Engineer: A phenylalanine stands out among the helical residues at this site on the DUF3791 domain-containing protein from Bacteroides cellulosilyticus. The target sequence is MLMDTFKEKNYICLLHKKASFMDKQKTNIQIPDVNELNFTIALISEFSKRFNLGQKQAFNYINRFKGMQFLRKHYQSLHTQSFDDAIDEILTVCQHNGGKLK

The starting design, a 70-residue minibinder, is EEEEEEEEEGEGEEERRRRMLRKLLRTAVMAITEVIEEFKNGGETPEEVKEKLYLIIEVVRDAAMDILEQ

Backbone model:
Amino acid sequence: MLMDTFKEKNYICLLHKKASFMDKQKTNIQIPDVNELNFTIALISEFSKRFNLGQKQAFNYINRFKGMQFLRKHYQSLHTQSFDDAIDEILTVCQHNGGKLK
Amino acid sequence: EEEEEEEEEGEGEEERRRRMLRKLLRTAVMAITEVIEEFKNGGETPEEVKEKLYLIIEVVRDAAMDILEQ
Repeated sequence: MLMDTFKEKNYICLLHKKASFMDKQKTNIQIPDVNELNFTIALISEFSKRFNLGQKQAFNYINRFKGMQFLRKHYQSLHTQSFDDAIDEILTVCQHNGGKLK
Repeated sequence: EEEEEEEEEGEGEEERRRRMLRKLLRTAVMAITEVIEEFKNGGETPEEVKEKLYLIIEVVRDAAMDILEQ
């Protein structure tokens, strides 16, 4: 709401520290909260820019080659990294699973 | 009297799915609200807003399908 001032990187980092303690018990089911959703959307947007894809194309690529599963499973680690580093990891996972961007 | 207790307990898995879907819905509403407020405050172009809304919907749909498949 009013709090969305585009300090998204710092916001994500601060919430990571608060939430990680509570999430240890429920690692078998991952429901994105607002922080994970915002991180996921920003990551897809940056991925789309970096590889010159439409946003739907970027989402479909990442999802098809198990990148969305990886992101949800490893959100706690990924959101502590820069977007460039997180995108590198997602790309590596997708390529390992048969995804080729060109 | 015991059937009411069975009814509540017997729907534990369904209740879990409903709780998860309610949480997901709250997440989606909060994210959409943030995007709309940012647009009202002049922080983004209409095209940027459309792209964010599209992605929110896609990610939420994917998460909802995961919940329903459990």

Analyst: Every structure and binding effect here comes from computation rather than measurement.

Engineer: What happens with R16V, M30F and E34H in the binder's first helix, plus V60W in its second?

Analyst: Predicted affinity falls, so the starting design stays. Originally, binder M30 rests against target V34 and binder E34 hydrogen-bonds to target N38, while R16 and V60 make little or no contact. The candidate cannot be placed reliably, so its new contacts are unknown.

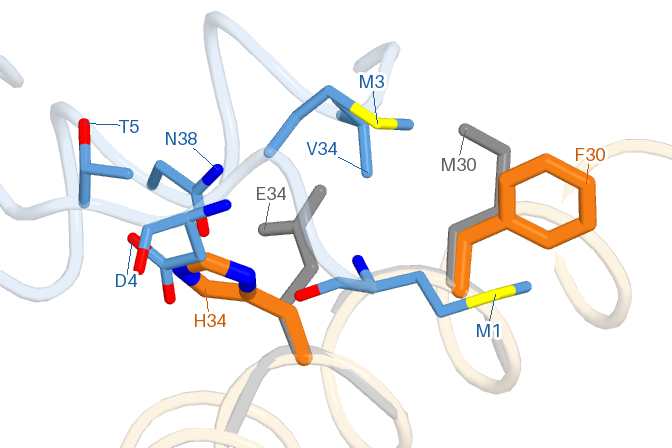
E34H and M30F are overlaid on the earlier pose near target V34 and N38, with old side chains gray, new ones orange and target residues blue. Each close-up shows one of several predicted models, with close polar atoms joined by dashes; the description keeps to bonds found in a majority of the models.

Engineer: How about R19W, L24I and V59F?

Analyst: These are predicted to destabilize the complex and are dropped. R19 has no lasting contact, but binder L24 lies against target I31 and P32, and binder V59 against target L37 and T40. Reshaping those side chains may spoil the fit, though no dependable pose confirms it.

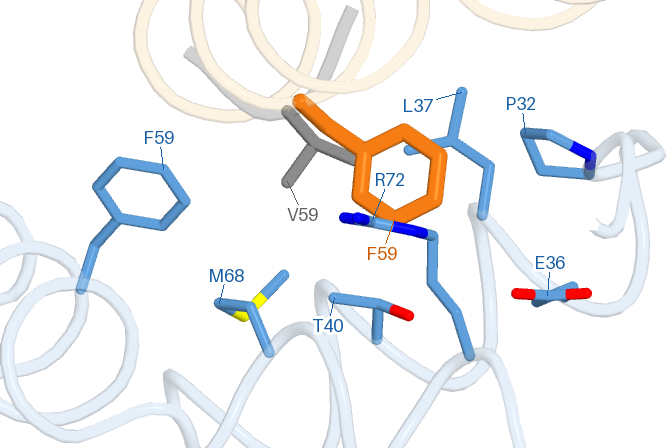
V59F is shown with target L37, T40 and F59.

Engineer: And A31Q, E34D, V35G and E38D, all in the first helix?

Analyst: Predicted affinity falls below the start's, and the binding mode is unclear. The edits put a polar group where binder A31 meets target L37 and shorten the side chain reaching target N38. Binder V35 and E38 lack stable contacts, but glycine could loosen the helix.

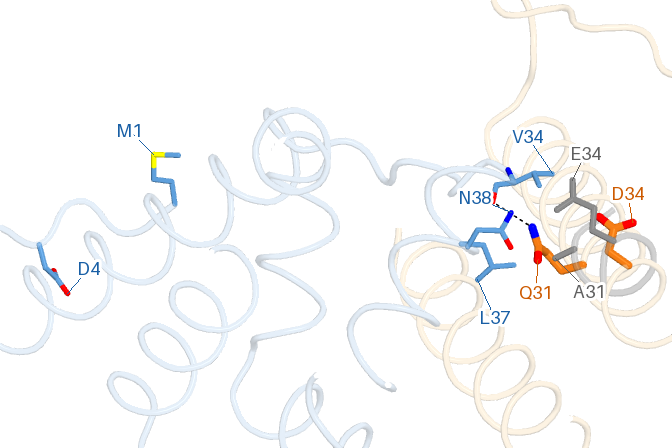
A31Q and E34D appear beside target V34, L37 and N38.

Engineer: What do L24Q, A28R, M30A and D62P do?

Analyst: They lower predicted affinity and are discarded. No trustworthy pose emerges, but the candidate gives up nonpolar side chains facing target I31, P32 and V34, along with binder D62's salt bridge to target R72. Proline may also distort the second helix.

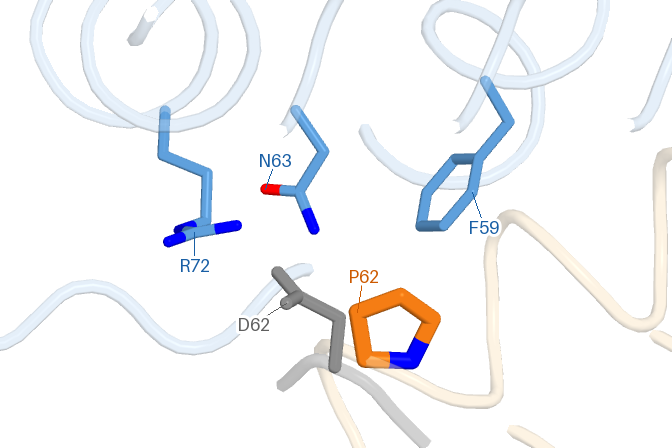
D62P is overlaid on the earlier pose near target F59, N63 and R72.

Engineer: What about M20K and T27S in the first helix?

Analyst: Predicted affinity rises sharply, making this the best design so far. Binder K20 keeps methionine's contact with target I31 but loses I29. Binder S27 retains the hydrogen bond to target P32's backbone and the contact with D33, while releasing V34 and L37. Binder V60 replaces V59 against target L37, and binder D66 now also rests on target R72. These contacts do not readily explain so large a gain.

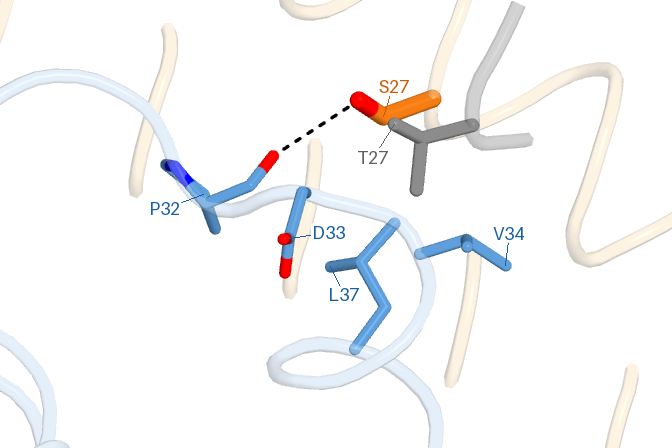
T27S is shown with target P32, D33, V34 and L37.

Engineer: On that background, what of E7L, R16Y and A63V?

Analyst: The set is predicted to stabilize the complex and is carried forward. Binder Y16 hydrogen-bonds to target N28, where arginine had no regular partner. V63 keeps alanine's contact with target P32 and reaches target R72, plausibly filling spare room, while L7, in a loop, stays free. The pose shifts too, and binder K20 gains a hydrogen bond to target I29's backbone, so no edit takes sole credit.

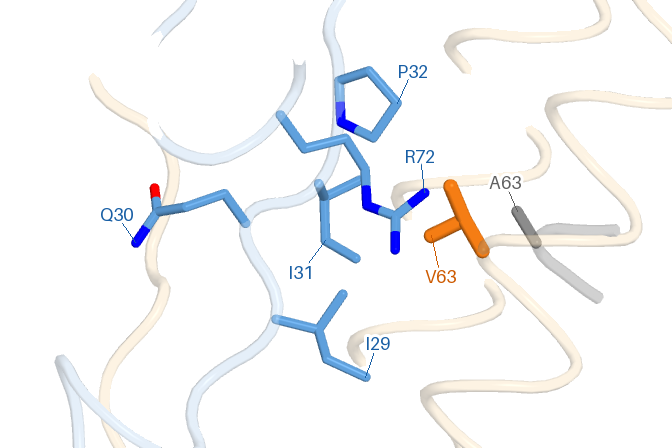
A63V appears with target I31, P32 and R72.

Engineer: How do K23N and A28K fare?

Analyst: Predicted affinity falls steeply, and neither is kept. Beforehand, binder K23 lies along target I31, and binder A28 just grazes target L37. The new arrangement is unresolved, as it is with A28R, so a long, charged side chain may not fit at binder position 28. Neither substitution is tried alone, however.

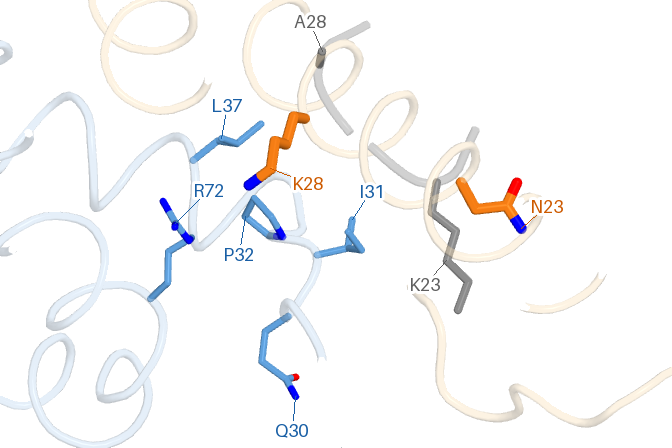
A28K and K23N are overlaid on the earlier pose near target I31, P32 and L37.

Engineer: And the loop edits E3S and E6L?

Analyst: Predicted affinity is about unchanged, so the best design so far stands. Neither position holds on to the target before or after. Binder E5's contact with target I31 and binder K20's hydrogen bond disappear at no evident cost.

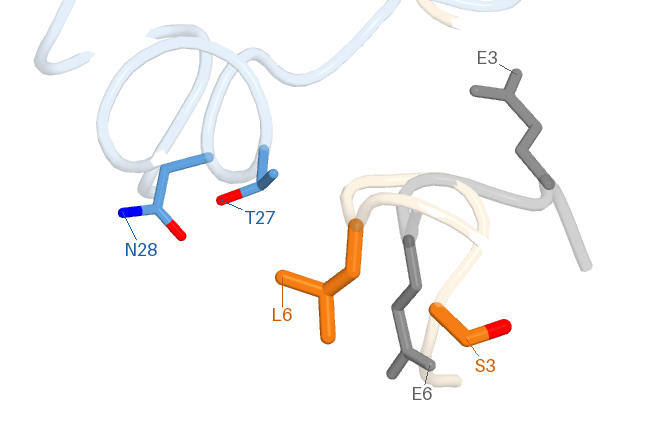
E6L and E3S appear near target T27 and N28, with the old binder overlaid on the new pose.

Engineer: What about E51T, Y54W and V63W in the second helix?

Analyst: They are predicted to destabilize the complex severely and are left out. Binder T51 still touches target Q55 but loses glutamate's hydrogen bond to it. W54 extends from target K56 to F59, and W63 adds target E36 and L37. Yet the pose moves, and the binder loses contacts with target I29 and I31. The bulky rings may pry it away from that loop.

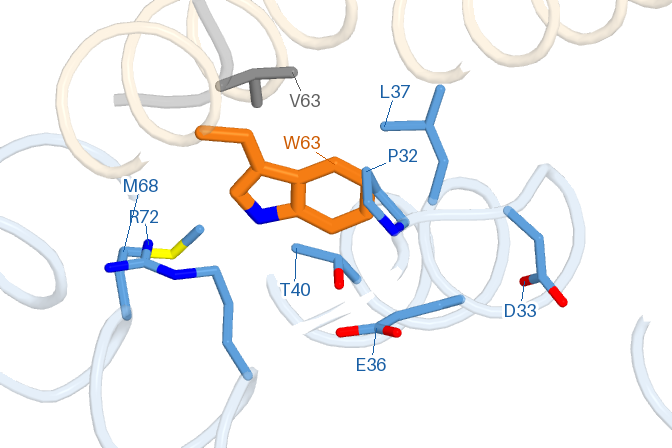
V63W is shown among target P32, E36, L37 and R72.

Engineer: What follows from L55A, E58D and V59L?

Analyst: A large fall in predicted affinity rules this candidate out. Binder L55 spans target I41, I44 and Q55, whereas alanine reaches only I41. D58 still meets target F59, and binder L59 adds target I44, but contacts elsewhere loosen. Lost nonpolar coverage at binder position 55 is a plausible contributor.

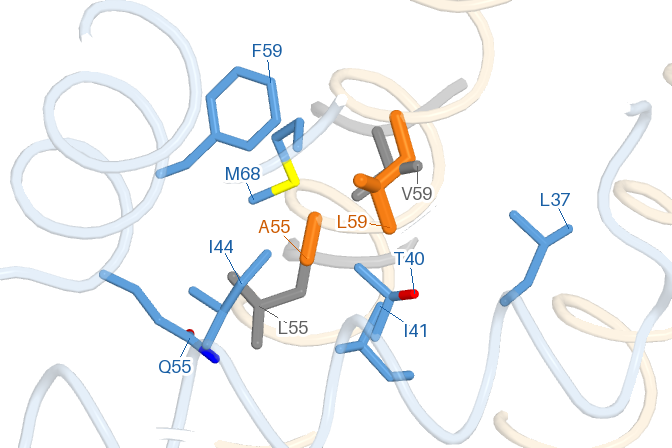
V59L and L55A appear with target T40, I41, I44 and Q55.

Engineer: And E6F, D62S and D66S?

Analyst: Predicted stability holds about level, and the edits are not adopted. F6 finds no partner. Binder S62 preserves aspartate's hydrogen bond to target N63, while S66 only brushes target I29 and R72. The salt bridges to R72 vanish, which suggests they add little net benefit, perhaps because water competes for those charges.

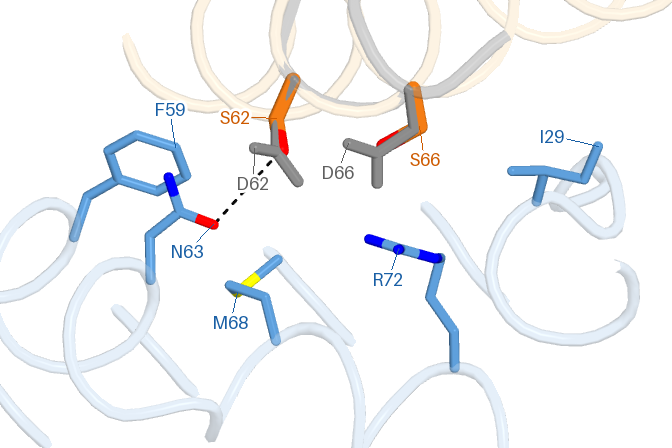
D62S and D66S are shown with target I29, N63 and R72.

Engineer: What happens with L55S and I56V in the second helix?

Analyst: Predicted affinity falls, so the best design so far is unchanged. Binder S55 still touches target I41 and forms a hydrogen bond to target Q55, but loses leucine's packing against target I44 and Q55. Binder V56 meets target I41 as isoleucine does. As with L55A, a smaller side chain probably leaves this nonpolar patch less well covered, though neither edit is tried alone.

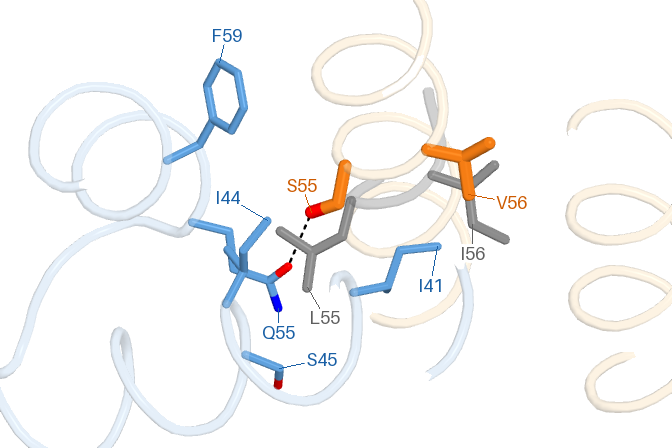
L55S and I56V are shown with target I41, I44 and Q55.

Engineer: How about D62M and Q70L?

Analyst: Predicted affinity rises, and both join the best design so far. Binder M62 trades aspartate's hydrogen bond and salt bridge for packing against target F59, N63 and M68. A flexible, nonpolar chain seems well suited to that aromatic ring and methionine. At the binder's tip, L70 gives up glutamine's contacts with target T27 and I29. M62 looks the likelier source of the gain, but it is not isolated.

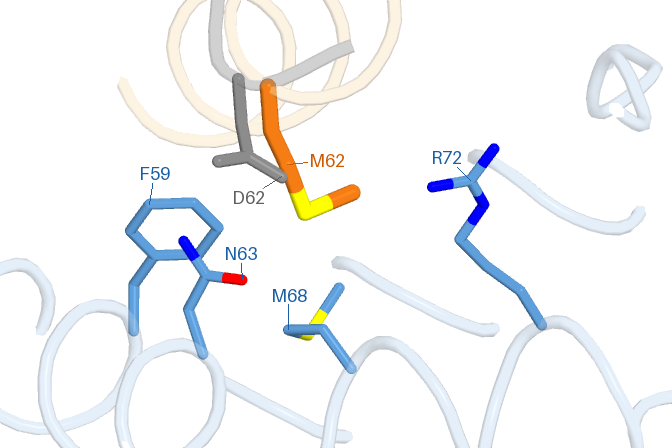
D62M appears beside target F59, N63, M68 and R72.

Engineer: What do E51N, I56L, E58L and I67V bring?

Analyst: Together they are predicted to stabilize the complex, and all are kept. Binder N51 touches target Q55 without the earlier hydrogen bond, L56 switches from target I41 to L37, and V67 keeps target I29 but releases I31. Binder L55 also gains target S45. L58 puts a hydrocarbon in place of a charge against target F59, which may help, though the contributions cannot be separated.

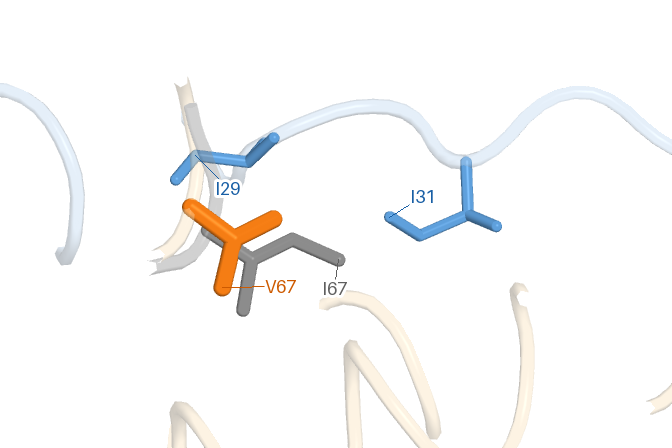
I67V is shown beside target I29 and I31.

Engineer: What about E34Q and Y54E?

Analyst: Predicted affinity hardly moves, so the best design so far remains. Binder Q34 hydrogen-bonds to target N38 as glutamate does, suggesting the charge is dispensable. E54 loses tyrosine's contact with target K56, which binder L58 picks up.

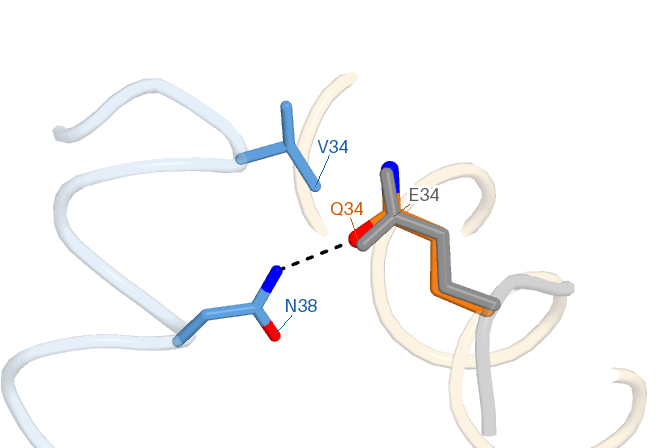
E34Q is shown with target V34 and N38.

Engineer: And L53I with V59I?

Analyst: The predicted complex is about as stable as before, and neither is retained. Binder position 53 stays off the interface. I59 keeps valine's contacts with target T40 and F59 and adds I41 and I44, while binder L55 loses target S45. The extra contact brings no clear benefit.

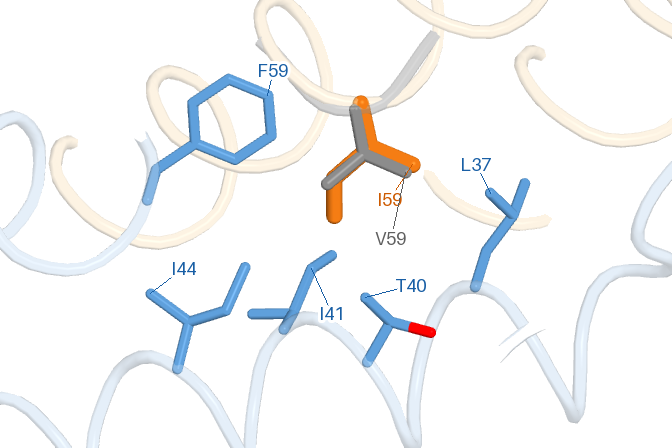
V59I appears among target T40, I41, I44 and F59.

Engineer: Which design is best overall?

Analyst: The one carrying E7L, R16Y, M20K, T27S, E51N, I56L, E58L, D62M, A63V, I67V and Q70L. Its predicted affinity is far above the start's, and its interface is modelled with confidence. Its sequence is EEEEEELEEGEGEEEYRRRKLRKLLRSAVMAITEVIEEFKNGGETPEEVKNKLYLLILVVRMVAMDVLEL

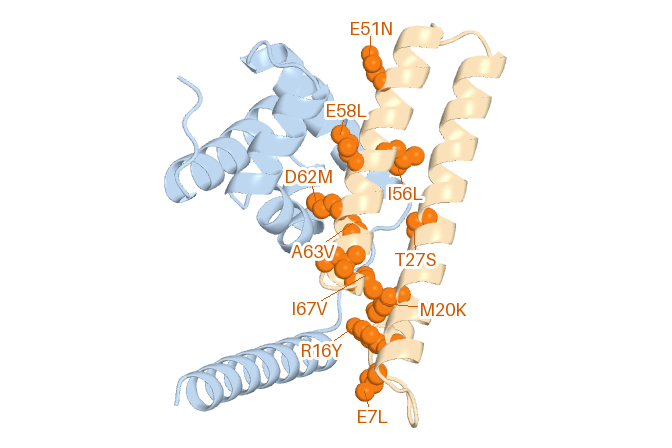
The whole final complex shows the target in pale blue and the binder in pale orange, with side chains that differ from the start as orange spheres.

Engineer: So what does this target want from a binder?

Analyst: The predictions favor a second helix with a face of medium-sized nonpolar side chains. Binder L55 covers target I41 and I44, and binder L56 meets target L37. Binder L58, V59 and M62 surround target F59, while binder V63 and V67 meet the target loop at P32 and I29. Salt bridges to target R72 appear optional.

On the first helix, they favor binder K20, K23 and L24 laying their hydrocarbon portions against target I31. A small hydroxyl side chain at binder position 27 bonds to target P32's backbone, and a polar one at binder position 34 reaches target N38.

Although the edits come in groups, the predictions argue against shrinking binder L55, placing large aromatics at binder positions 59 or 63, putting long charged chains at binder position 28, and adding proline or glycine within the helices.